User: The target is a DUF4160 domain-containing protein from Rhodoplanes serenus: MPTIAYFLGLSVRMFFNGHEPPHVHVRHQGFRARVMIADGAIIDGHLPPTVARILRDWTALRRDALMRNWQAAREEAPLEFIGGLEDD

The starting binder is a nanobody, numbered sequentially along its chain: QVQLQESGGGLVQPGGSLRLSCAASGLIFKVILMSWYRQAPGKERELVATTTGSGRSTQYADSVKGRFTISRDNAKNTVSLQMNSLKPEDTAVYYCNLIERGGGTLGEYWGQGTQVTVSS

Structure prediction before any mutation:
């Protein structure tokens, strides 16, 4: 499961054979969650409230790139690394 | 501590426009995100628009795309929301949110909100 983003102590990973709906796996300081790409909502697991808000906003900002990776993962093609929020 | 001051809310007729502004003051390190959220009576607070600290990346809720524009003045730590073609369903309290990073820690701040009412 490749890491597709790392920023603010968040690690974001995507499975090549993930089930619908499109989602990512997120880790932060021992917390883990699966997060929907469409709206950044937590499917299961837990993130502290501020981290969850950052991830919701980041997901919205990077939705097109996240969906490109989701499609590439289903086709077993290489995934691109997605920018965080610290590089502006 | 960072303080956020919203302004620009009010009563407007359907099809009208409003411009909200949020000024950040106090000791600010690196702004990561500035966002507008809204909360209508009986509903959960929802994201309306968000921008990065630089203002180079923006995103909108589907319900406001094409009608609302978020912009940020990086030098002044302000964010604005231009709201055009307003509809009754846009009625809500609008909140400014700022997330910053300093010294390896995250800070999150909210304004007190400004009421937007869209009614005939």
């Amino acid at each position: 499961m490749p890491t597709i983003a790392y920023f603010l102590g968040l690690s974001v990973r995507m499975f090549f054979n993930g089930h619908e709906p499109p989602h990512v796996h997120v880790r932060h300081q021992g917390f883990r969650a699966r997060v929907m790409i469409a709206d950044g909502a937590i499917i299961d697991g837990h993130l502290p409230p501020t981290v969850a808000r950052i991830l919701r906003d980041w997901t919205a900002l990077r939705r097109d790139a996240l969906m490109r990776n989701w499609q590439a993962a289903r086709e077993e093609a290489p995934l691109e690394f997605i920018g965080g929020l610290e590089d502006d | 501590q960072v303080q956020l001051q919203e302004s620009g809310g009010g009563l407007v007729q359907p099809g009208g426009s409003l411009r909200l502004s949020c000024a950040a003051s106090g000791l600010i390190f690196k702004v990561i995100l500035m966002s507008w959220y809204r909360q209508a009576p009986g509903k959960e607070r929802e994201l309306v628009a968000t921008t990065t600290g630089s203002g180079r990346s923006t995103q909108y809720a589907d319900s406001v795309k094409g009608r609302f524009t978020i912009s940020r003045d990086n030098a002044k730590n302000t964010v604005s929301l231009q709201m055009n073609s307003l509809k009754p369903e846009d009625t809500a309290v609008y909140y400014c949110n700022l997330i910053e990073r300093g010294g390896g820690t995250l800070g999150e701040y909210w304004g007190q909100g400004t009421q937007v009412t869209v009614s005939s």

Where do they meet?

Reply: The target offers helical residues Thr50, Val51, Arg53, Ile54, Asp57, Leu61 and Arg62, plus loop residues Leu8, Gln29 and Gly84 through Asp87. All structures and binding outcomes here are computed predictions, not laboratory measurements. Each mutant is compared with the template, the best binder so far.

User: What does the binder replacement Ser57→Asn do in CDR2?

Reply: It is predicted to boost binding. Serine grazes target Leu61 and Arg62; the pose now shifts, leaving asparagine lightly against target Gly84 through Asp87. Binder Tyr37 gains a hydrogen bond to target Arg53, while binder Ser35 loses one to target Asp57. The benefit may come from this overall reseating. Asn57 enters the template.

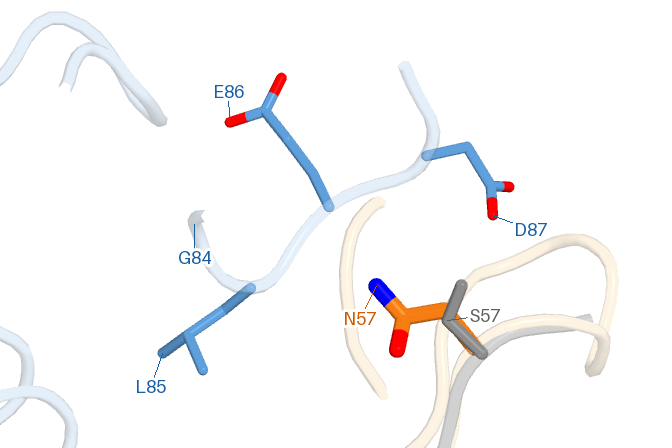
Ser57→Asn near target Gly84 through Asp87, with the old binder overlaid on the new pose, the old side chain gray, the new orange and target residues blue. These views use one predicted model apiece and draw its polar contacts as dashes; the text follows the consensus of the predictions, so the two can differ.

User: And Glu108→Asp, in CDR3?

Reply: Binding is predicted to get a large boost. Both acids hydrogen-bond to target Thr50 and form a salt bridge with target Arg53, but binder Asn57 now bonds to the backbone of target Glu86. The shorter acid may let both regions fit at once. Asp108 is kept.

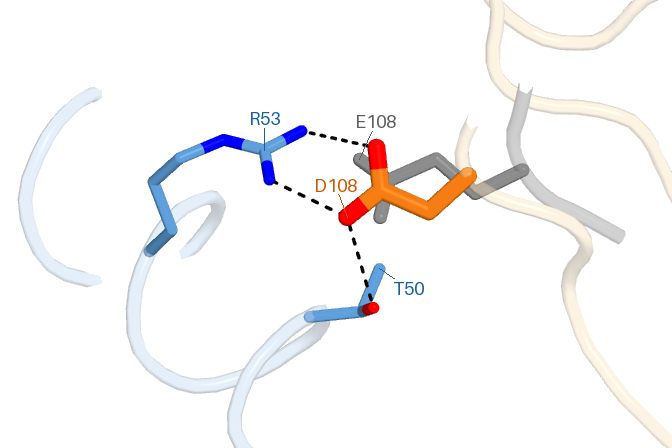
Glu108→Asp beside target Thr50 and Arg53.

User: What about Leu106→Met?

Reply: Predicted binding holds steady. Leucine skims target Val51 and Ile54, whereas methionine rests against Ile54. Binder Ile99 loses its own contact there, so one hydrophobic contact seems to replace another. Leu106 stays.

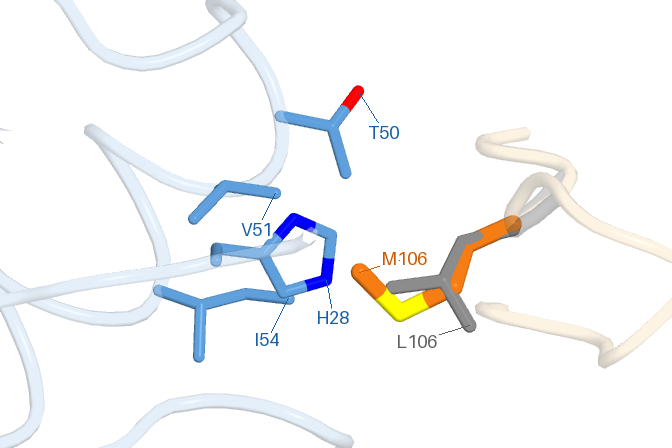
Leu106→Met with target His28, Thr50, Val51 and Ile54.

User: How does Leu33→Lys fare in CDR1?

Reply: It is predicted to diminish binding sharply. Leucine nestles against target Leu85, which lysine hardly reaches, and binder Asn57 loses its backbone hydrogen bond. A charged side chain probably suits this greasy spot poorly, and the template keeps leucine.

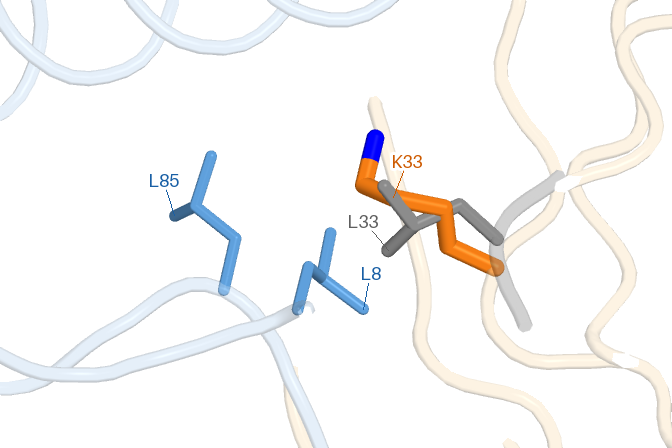
Leu33→Lys near target Leu8 and Leu85.

User: And Gly104→Gln?

Reply: The prediction is essentially unchanged. Either residue hydrogen-bonds to target Gln29 through its own backbone, so the added side chain appears to contribute little. Gly104 remains.

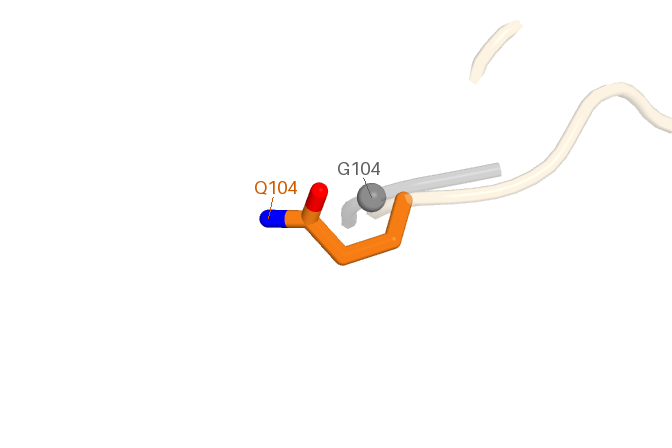
Gly104→Gln, with no target residue close enough to draw.

User: What happens with Thr50→Asp/Ser54→Thr?

Reply: The pair is predicted to diminish binding greatly and is dropped. Binder position 50 only brushes target Leu61 and Leu85, before and after. Thr54 keeps serine's hydrogen bonds to target Asp87 and adds packing. The contacts don't explain the loss; an acid beside two leucines could be costly, but neither replacement is tested alone.

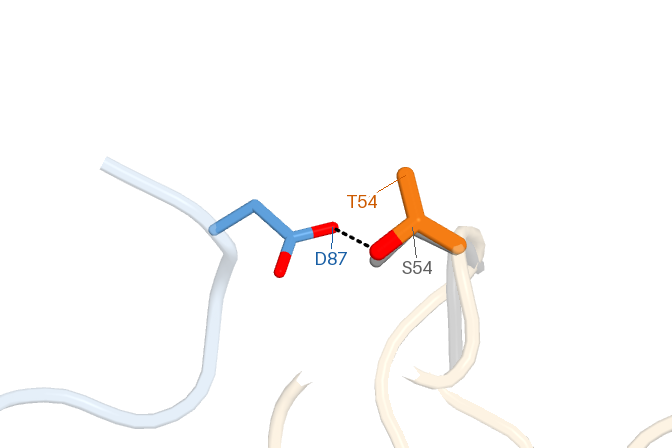
Ser54→Thr beside target Asp87.

User: And Arg101→Gln/Asp108→Val?

Reply: This mutant is predicted to diminish binding steeply. Position 101 stays marginal to target Leu8. Valine still touches target Thr50 but cannot make aspartate's hydrogen bond or its salt bridge to target Arg53. Binder Tyr37 and Leu47 also lose packing against the helix. The missing acid is a plausible cause, though the pair leaves that unproven. Neither is kept.

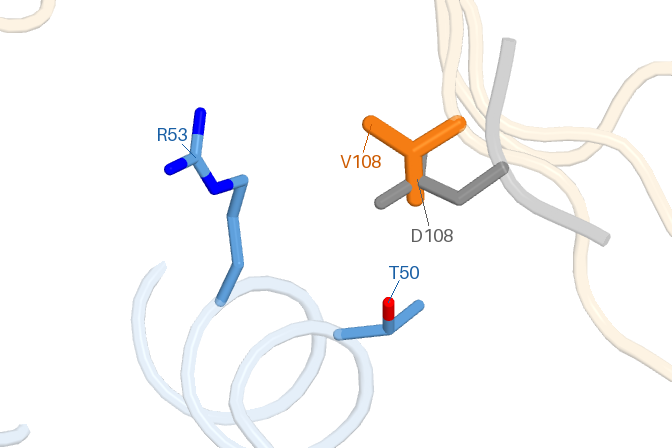
Asp108→Val with target Thr50 and Arg53.

User: What of Asn57→Arg/Leu106→Asp?

Reply: Predicted binding is about level. Arginine retains the bond to target Glu86's backbone, adds one to target Gly84 and forms a salt bridge with target Asp88, but approaches the like-charged target Arg62. Asp106 gives up leucine's faint contacts. Gains and costs may cancel, and the template stands.

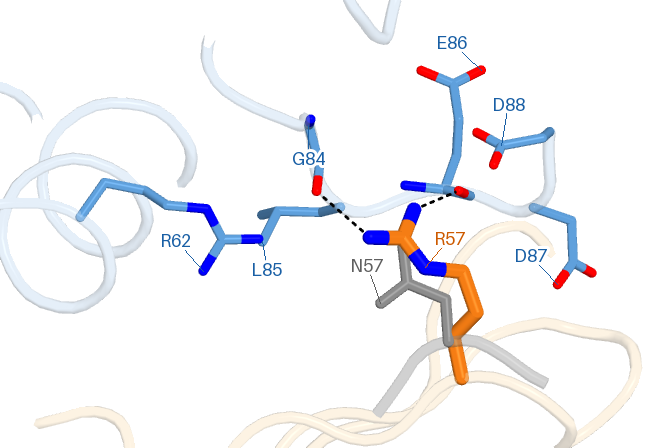
Asn57→Arg among target Arg62 and Gly84 through Asp88.

User: Next, Thr105→Arg/Asp108→Glu?

Reply: Together they are predicted to diminish binding heavily. Neither residue at 105 has a lasting target contact. Glutamate keeps aspartate's partners, yet binder Asn57 loses its bond to target Glu86. This mirrors the earlier single replacement at 108, suggesting that the longer acid is responsible. Both are discarded.

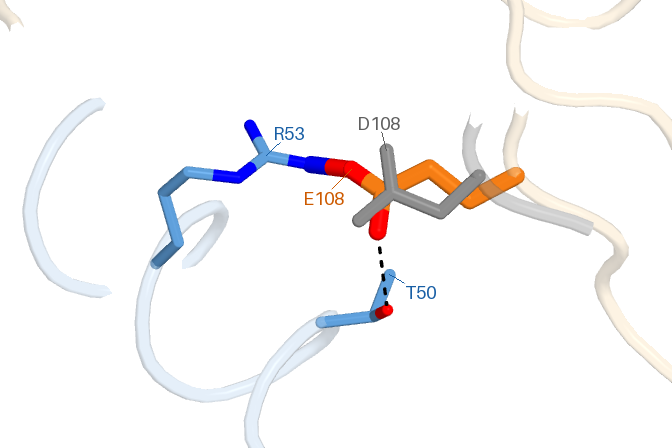
Asp108→Glu beside target Thr50 and Arg53.

User: And Arg101→Lys?

Reply: No real change in binding is predicted. Arginine only grazes target Leu8 and lysine makes no stable contact, so little seems to be at stake. Arg101 stays.

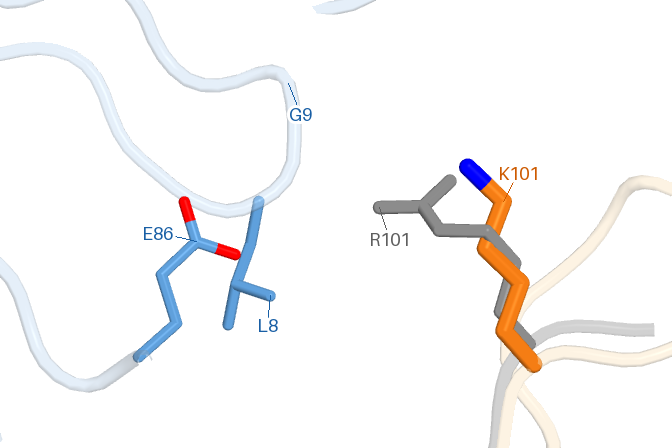
Arg101→Lys near target Leu8, Gly9 and Glu86.

User: How about Asp108→His?

Reply: It is predicted to diminish binding severely. The mutant has no reliably modelled placement, so its contacts cannot be read. Presumably a bulky ring without negative charge is a poor substitute for aspartate at target Thr50 and Arg53. The template is unchanged.

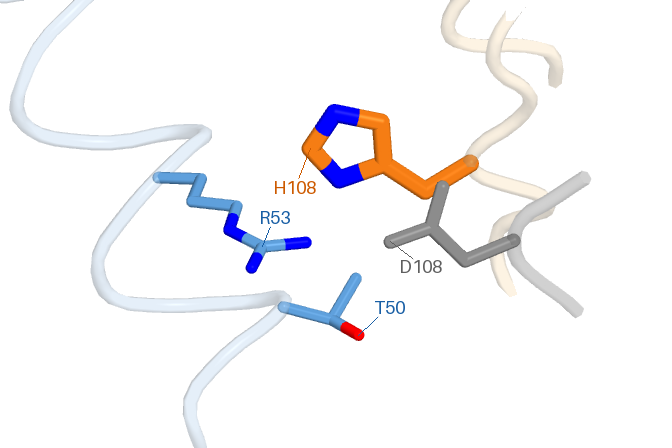
Asp108→His with target Thr50 and Arg53.

User: What does Ile99→Phe do?

Reply: This replacement is predicted to diminish binding. Isoleucine leans on target Ile54, while phenylalanine also reaches target Leu8 and Thr50. The wider contact doesn't help, perhaps because the ring fits the space less well. Ile99 is retained.

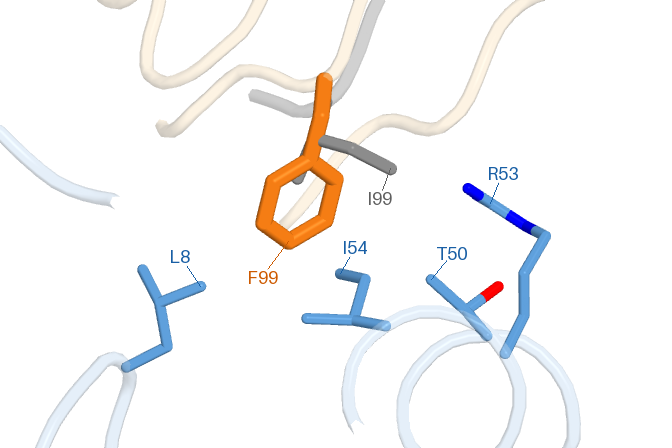
Ile99→Phe among target Leu8, Thr50, Arg53 and Ile54.

User: And Thr52→Ser/Gly53→Ser?

Reply: The two are predicted to boost binding. Ser52 keeps threonine's contacts with target Glu86 and Asp87, including the hydrogen bond to Asp87, which position 53 still only skims. Binder Leu33 now meets target Glu86, and binder Asn57 gains packing and a backbone hydrogen bond at target Leu85. CDR2 may settle more snugly, though neither serine can be credited alone. Both join the template.

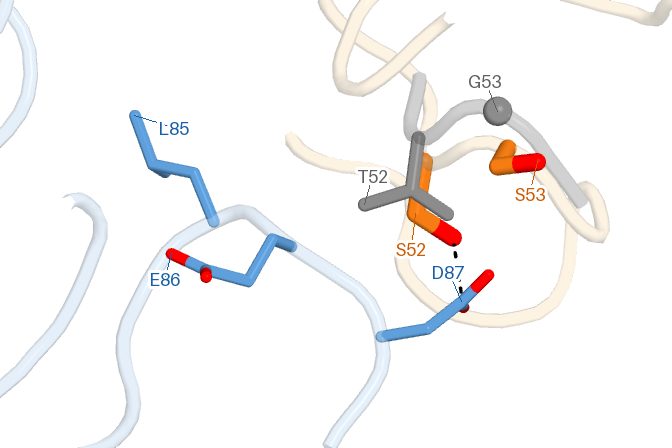
Thr52→Ser/Gly53→Ser beside target Leu85, Glu86 and Asp87.

User: What about Leu33→Val/Ile99→Met?

Reply: The combination is predicted to diminish binding. Val33 still touches target Leu85 and Glu86, and Met99 still touches target Ile54, but binder Gln59 loses a hydrogen bond to target Arg62. Side-chain shape may matter at either position. Neither replacement carries forward.

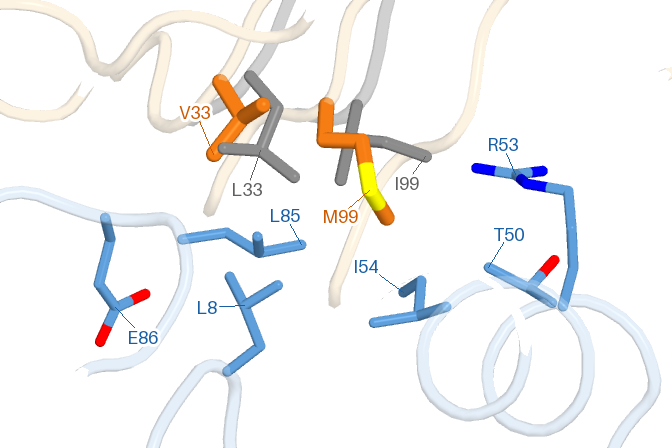
Leu33→Val/Ile99→Met with target Leu8, Thr50, Arg53, Ile54, Leu85 and Glu86.

User: And Asp108→Gln?

Reply: Glutamine is predicted to diminish binding. It hydrogen-bonds to target Thr50 and Arg53, but the salt bridge disappears, as does binder Tyr37's packing against Arg53. With the other variants here, this suggests that both short reach and negative charge matter. Asp108 stays.

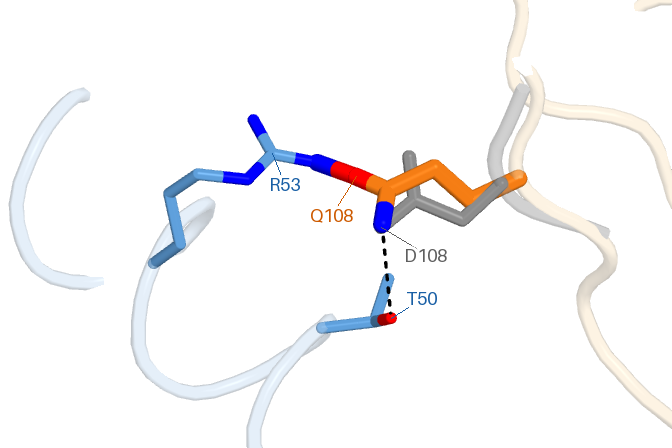
Asp108→Gln beside target Thr50 and Arg53.

User: How does Ser54→Val fare?

Reply: Predicted binding stays much the same. Serine hydrogen-bonds to target Asp87 through both side chain and backbone; valine instead lies against target Asp88 and bonds to it through its backbone. The hydroxyl seems dispensable, but the template keeps Ser54.

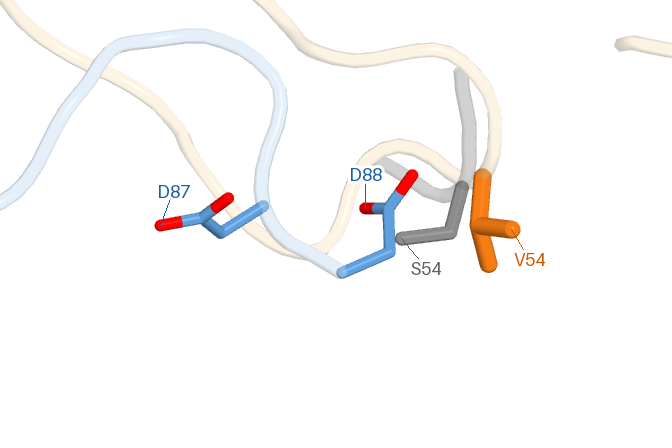
Ser54→Val near target Asp87 and Asp88.

User: Which design is best overall?

Reply: The one carrying Thr52→Ser/Gly53→Ser/Ser57→Asn/Glu108→Asp, with a confidently modelled interface and far better predicted binding than the start: QVQLQESGGGLVQPGGSLRLSCAASGLIFKVILMSWYRQAPGKERELVATTSSSGRNTQYADSVKGRFTISRDNAKNTVSLQMNSLKPEDTAVYYCNLIERGGGTLGDYWGQGTQVTVSS

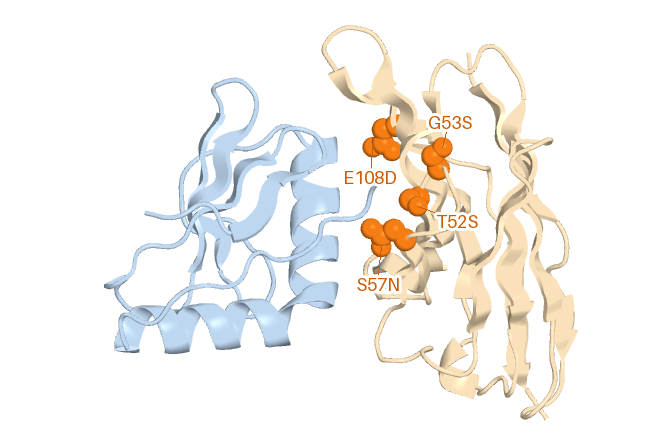
The final complex, with the target pale blue, the binder pale orange and side chains that differ from the start as orange spheres.

User: What does this target want from a binder?

Reply: The predictions favor a short acid at binder position 108, facing target Thr50 and Arg53. Binder Tyr37, Leu47, Gln59, Asn97 and Trp110 also engage that helical face, though none is varied. Aliphatic side chains suit the hydrophobic spots: binder Leu33 against target Leu85, and binder Ile99 against target Ile54. Along target Gly84 through Asp87, the favored binder has small polar residues, Ser52 and Ser53 together, with Asn57 bonding to the target backbone. Binder positions 54, 101, 104 and 106 each tolerate a replacement without gain.

The predictions argue against lysine at binder position 33, an aromatic ring at 99, and a longer or uncharged residue at 108. Less certainly, they disfavor an acid at binder position 50 and the pairing of Val33 with Met99.